# Side-chain chemistry of a nanobody designed against shikimate kinase

This site on Croceimicrobium shikimate kinase posed a mixed chemical problem: a binder had to cover hydrophobic side chains while accommodating nearby acids, arginines and a glycine-rich loop. All structures and outcomes were computed rather than measured, with each mutation's effect inferred from the predicted interface.

Target sequence: MKISLLGYMGSGKSSLAKLLAAHLELPLLDLDHLIEEECGQSVSELIFNRGELFFRQKEREILLDILQKPDFVLALGGGTPCYYDNMDQVNRSSISIYLERSIQDLYDVLAKDRRERPLIAHLADQDLKEFIAKHLFERREFYEKAIFKISQKQKDEEERLHSILNYLK

Starting nanobody (VHH): QVQLQESGGGLVQAGGSLRLSCAASGSIFSILVMGWYRQAPGKEREFVAAIDSGDKRYYADSVKGRFTISRDNAKNTVYLQMNSLKPEDTAVYYCAVLVFADGLDEYWGQGTQVTVSS

Co-folded model of the target and the binder:
């Protein structure tokens, strides 16, 4: 059984992938972590040092290798679905699930721990929400290619897990 | 690792001026905020100035009217023009950037010393 979770950054992909993998007794894989392990740098550092084209090529390379494995729960990067034919490859090899979140919920996650990221405190809440909204609209057509969608109305993580398990029946 | 490179610090007489620069590598569309903090010996790090992706500028009250932040998007560089310097402005000045990629990440420079003599 091969399952891929996708959504915007802050949608809860990694947390829900962990619960789902434990429940189904499947291997847990995180694409961003695997890229970071292979390259020895964070995603942001890779983009800064090597550029976005290099990062997206490396991302696709590692994604295609993962998709050949027999069983997994895979958390995709927030941008992974938007590049190349990545969503087509994901949908051919796995059951894809889009974790939809509201702009407010995404903002609440992304602006968390402002003391550790003091520059966030200088963005007006509305400016960050507007950036998220614009960026999400650019990505939505790719996220909507997923086989299943968990609606933003389902906020509770356990409720979302049960919805996924029902889809997999 | 990502490095931010500050330059332009040094020793200056009170009433003088300095211009700090901080260059970042990477994609310009990912940088949401660029800014400056400072830390005097024995004190907490404090905010000085920031500029967001929409060119809105933010200043600490202690520097308003004397310091000007600006940026050059082609060079991924932020500048801090410091005029009418006072001995109280003596500190290590740190560049910081907020990046939006697969999360919100904040990067800091090594710092550059600014010393204002009376």

Numbering ran sequentially along each chain rather than by an antibody scheme; residues not marked as the target's belonged to the binder. Initially, CDR3 placed L98, L104 and E106 against target residues R117 to I120, F100 among target Y8, M9, F131 and H135, and D102 beside target G78 and G79. Each round modified the parent sequence, the best design so far, and was compared with it.

## Round 1

L32W, V97I and L104Q together were expected to weaken binding. In the parent sequence, L32 lay against target F131, V97 grazed target L119, and L104 contacted target L110 and I120. The variant could not be placed reliably, but a polar amide between aliphatic neighbours, or a bulky indole at 32, may have fitted poorly.

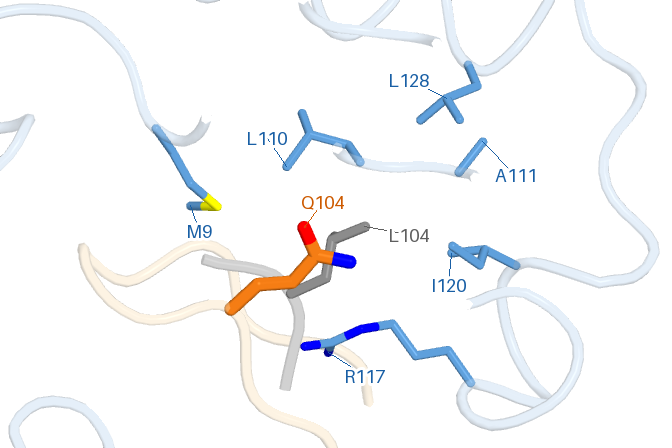
L104Q near target L110, R117 and I120, with the old side chain gray, the new one orange and target residues blue. These views use one predicted model apiece and draw its polar contacts as dashes; only those that persist from model to model count as bonds in the text.

## Round 2

L32M, L98M and A101D were a predicted loss for binding. The leucines had covered target F131, L119 and I120, while A101 sat loosely near target M9, S44 and I47. No dependable geometry emerged. More flexible methionines and a charge in partly nonpolar surroundings were both plausible costs.

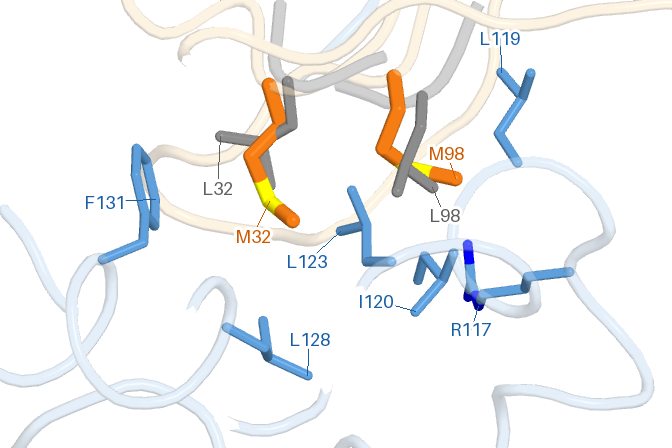
L98M and L32M with target L119, I120, L123 and F131.

## Round 3

If F100V and D102M were applied, binding was predicted to go down. Valine shortened the side chain that had reached target Y8, M9, L110, F131 and H135. Methionine replaced the aspartate that had hydrogen-bonded to the backbone of target G78 and G79. Either could have mattered, although the new contacts remained uncertain.

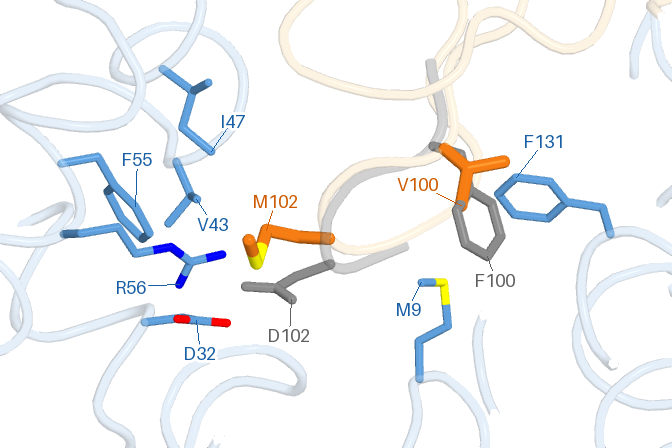
D102M and F100V with target M9, D32, V43, R56 and F131.

## Round 4

In simulations of the complex, the L32V/L104G variant was predicted to bind less favorably than the parent sequence. Its placement was unresolved. Valine trimmed the residue facing target F131, while glycine removed the side chain contacting target L110 and I120 and may have loosened CDR3.

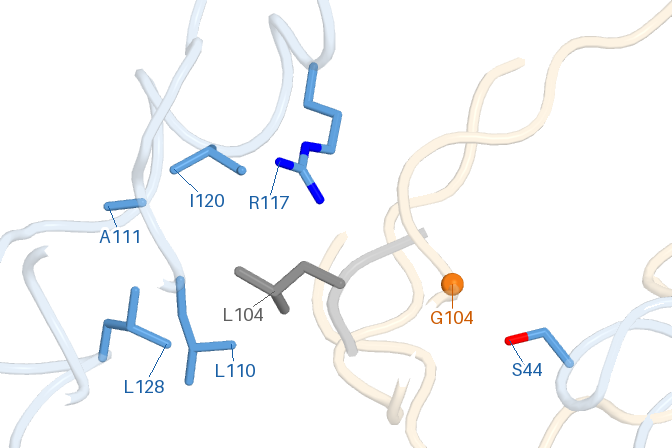
L104G overlaid on the earlier design's pose, near target L110, R117 and I120.

## Round 5

A96M, V97G and A101W were expected to reduce binding. A96 had rested on target L119, whereas V97 and A101 made only marginal contact. Enlarging both alanines could have crowded the interface, and glycine could have destabilized the loop's base, but no trustworthy structure distinguished these explanations.

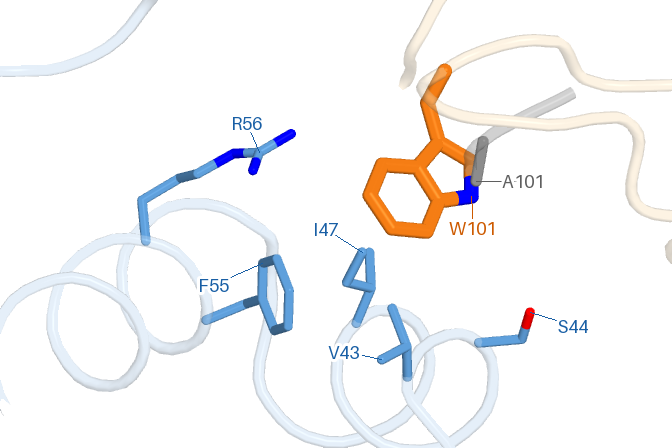
A101W with target V43, S44, I47, F55 and R56.

## Round 6

L104I, E106R and Y107D amounted to a computed loss for binding. They moved a branch point beside target L110 and I120, reversed a charge beside target R117, and put an acid where tyrosine had met target E45. Like-charge repulsion was a reasonable inference, though the variant's orientation was undetermined.

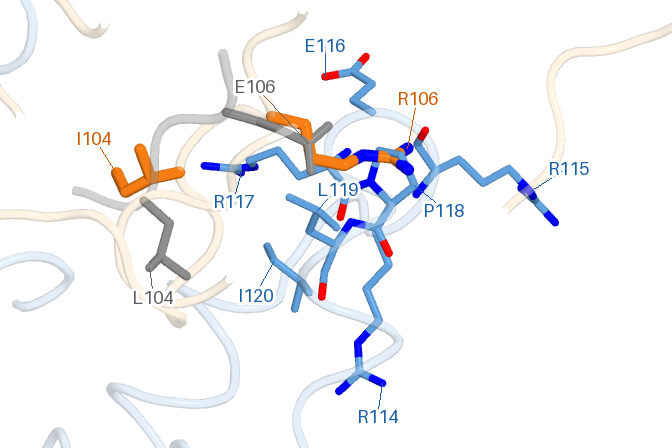
E106R and L104I overlaid on the earlier design's pose, along target R114 to I120.

## Round 7

With F29Y, A96P and L104E applied, predicted binding fell. F29 had contacted target E52, and A96 target L119. No reliable arrangement was found; proline may have distorted the strand entering CDR3, and glutamate may have been costly to bury against target L110 and I120. The starting design remained the parent sequence.

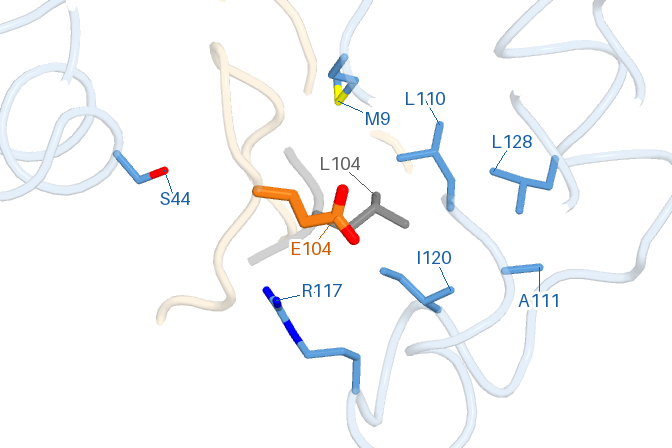
L104E with target M9, L110, R117 and I120.

## Round 8

In the modelled complex, the K56R/G103E/E106Q variant was predicted to bind more favorably than the parent sequence. Binder K56 had lacked a steady partner, whereas arginine formed a salt bridge with target D127. Q106 preserved the contacts with target R117, P118 and L119, including the hydrogen bond to the latter's backbone, so these needed no negative charge.

G103 had only brushed target M9, and E103 approached the like-charged target D32 and E36. The new salt bridge may have outweighed that repulsion. All three mutations were carried forward.

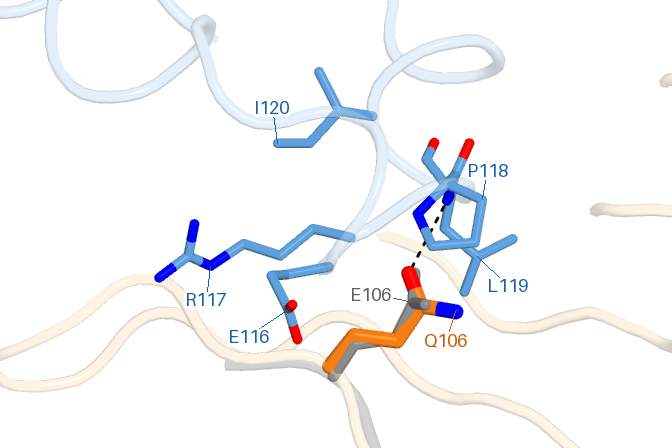
E106Q with target residues E116 to I120.

## Round 9

Y58N, F100M and A101L were expected to improve binding, and were retained. N58 largely gave up tyrosine's contact with target H122, M100 kept target M9 and H135 but left target F131, and L101, like alanine, touched target I47.

Elsewhere, Y107 gained contact with target F48 and a hydrogen bond to the backbone of target S44, while Q1 traded a hydrogen bond with target N49 for packing against target R50. These shifts may have helped, since contacts at the mutated positions did not explain the gain.

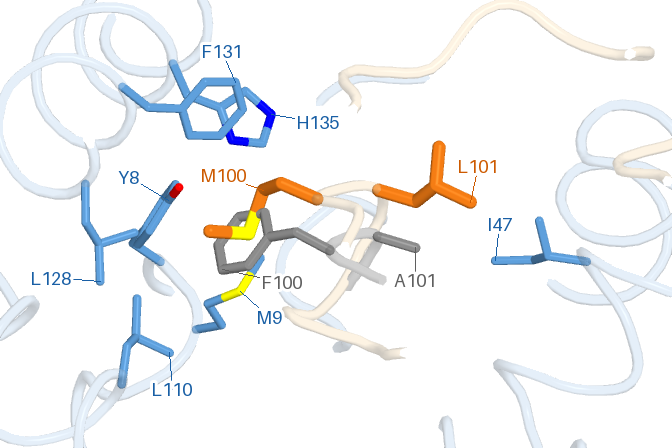
F100M and A101L with target M9, I47, F131 and H135.

## Round 10

L32V and D105F were a predicted gain for binding and entered the parent sequence. V32 kept target F131 but released target L123, which D52 now contacted. D105 had hydrogen-bonded to target S44 and formed a salt bridge with target R117; F105 instead lay against that serine. M100 exchanged target M9 for target I132.

Burying a ring may have cost less than desolvating a carboxylate. The tolerance of L32V here also cast suspicion on L104G in round 4, although the backgrounds differed.

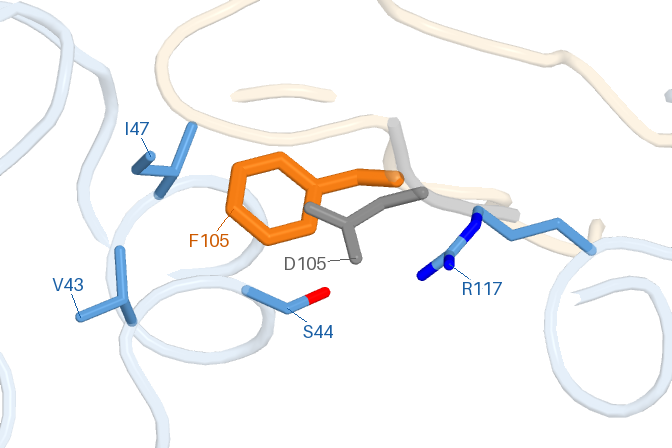
D105F with target V43, S44, I47 and R117.

## Round 11

If V97T, L98D and Y107F were introduced, binding was computed to decline. T97 stayed peripheral. D98 gained hydrogen bonds to the backbone of target L119 and I120, but placed a charge where leucine had met their nonpolar side chains, possibly at a greater desolvation cost. F107 kept target F48 and reached target I47, yet lost the hydrogen bond to target S44. D102 also lost a salt bridge with target R139, and L104 its contact with target L110.

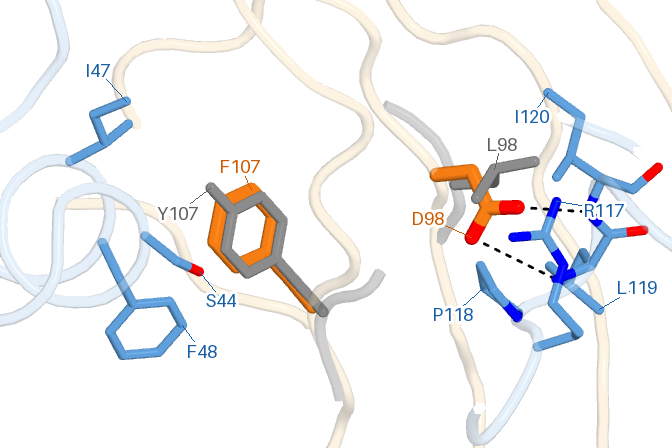
L98D and Y107F with target S44, F48, L119 and I120.

## Round 12

In simulations, the N58L/V97F/M100H variant was predicted to bind far less favorably than the parent sequence. N58 had by then been hydrogen-bonded to the backbone of target H122, V97 had skimmed target L119, and M100 had contacted target F131, I132 and H135. The variant had no credible placement. Loss of the amide, added bulk at 97 or a polar imidazole in a largely hydrophobic patch could each have contributed.

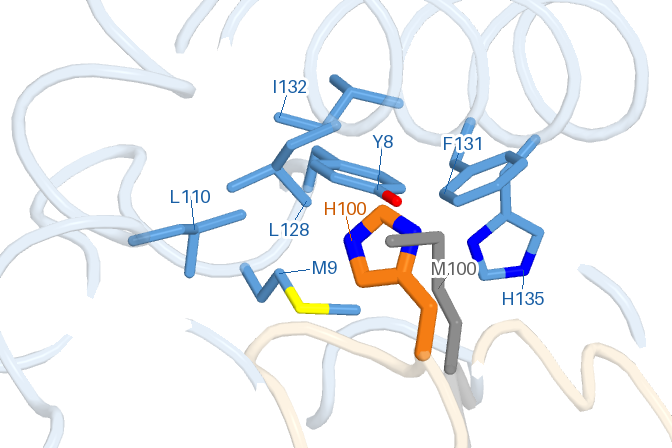
M100H overlaid on the earlier design's pose, near target M9, F131, I132 and H135.

## Round 13

G35A, D52N and F105I were expected to weaken binding sharply. Locally they looked benign: A35 made fuller contact with target L119, N52 replaced a like-charge approach to target D127 with a hydrogen bond, and I105 still met target S44.

Alongside some gains elsewhere, Y37, L98 and M100 lost target P118, I120 and I132, respectively. The added methyl may have displaced neighbouring packing, but the contacts did not account for so large a decline.

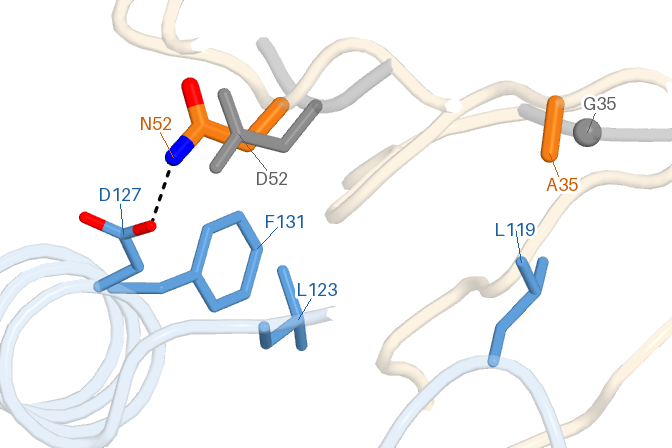
D52N and G35A with target L119, L123, D127 and F131.

## Round 14

D52S, M100I and F105R were a modelled loss for binding. S52 touched target D127 without repulsion but no longer reached target L123. I100 kept target F131 and shifted from target I132 and H135 to target Y8 and M9, while R105 stayed on target S44. The branched isoleucine, or a positive charge near target R117, may have been unfavorable. Again, a variant lacking the acid at 52 fared worse.

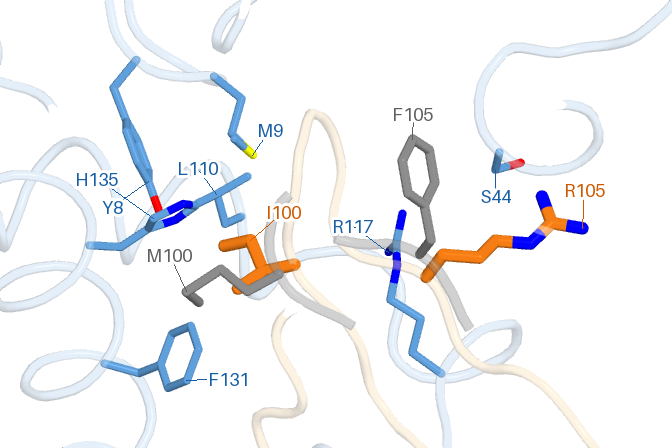
M100I and F105R with target Y8, M9, S44, R117 and F131.

## Round 15

With L101P and E103I applied, predicted binding dropped steeply. L101 had contacted target I47 and E52, with a backbone hydrogen bond to target R139, and E103 had lain near target D32. The new geometry was uncertain, but proline and a β-branched residue flanking D102 may have distorted the loop. The round 10 design remained the parent sequence.

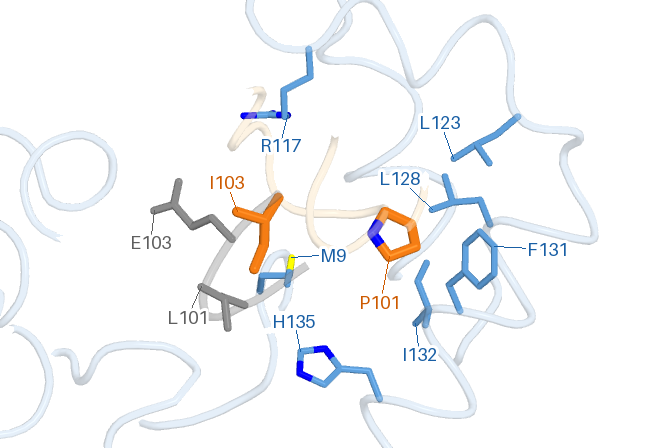
L101P and E103I overlaid on the earlier design's pose, with target M9, R117, F131 and H135.

## Round 16

In the simulated complex, the S30G/S53I variant was predicted to bind more favorably than the parent sequence, and both mutations were kept. S30 had lacked a steady contact, while G30 lightly touched target F131. I53 met that same ring as serine had, plausibly offering more nonpolar surface. D52 gained packing against target D127, M100 moved from target I132 and H135 to target M9 and L128, and L101 left target I47.

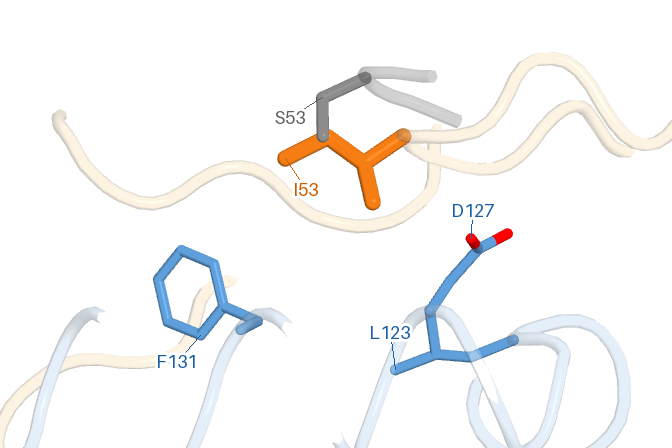
S53I with target L123, D127 and F131.

## The resulting design and the target's preferences

The round 16 design was the best overall, with far better predicted binding than the start. It carried S30G, L32V, S53I, K56R, Y58N, F100M, A101L, G103E, D105F and E106Q.

Final sequence: QVQLQESGGGLVQAGGSLRLSCAASGSIFGIVVMGWYRQAPGKEREFVAAIDIGDRRNYADSVKGRFTISRDNAKNTVYLQMNSLKPEDTAVYYCAVLVMLDELFQYWGQGTQVTVSS

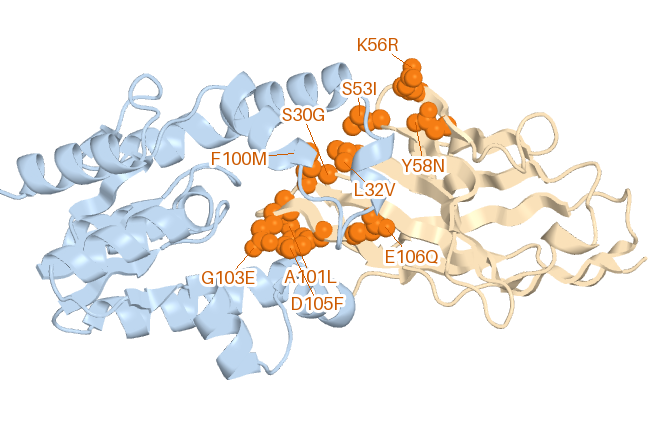
The whole final complex, with the target pale blue, the binder pale orange and side chains differing from the start as orange spheres.

Because mutations came in groups, preferences at single positions remained inferences. The predictions favored hydrophobic coverage of target P118 to L123 by V33, Y37, F47, A96, L98 and W108, with leucine at 104 reaching target L110. They also favored nonpolar V32, I53 and M100 around target F131, and aromatic F105 and Y107 along the target helix bearing S44 and F48.

The favored polar groups mostly had specific partners. Q106 and Y107 hydrogen-bonded to the target backbone, and D102, despite nearby acids, paired with target R56 and R139. Binder R56 ended against target A124, without its earlier salt bridge.

The predictions disfavored combinations that replaced L104 or D102, introduced proline or glycine into CDR3, put a charge at 98, or placed arginine at 105 or 106. Extra hydrogen bonds or relief of like-charge contacts did not rescue variants that also gave up hydrophobic packing.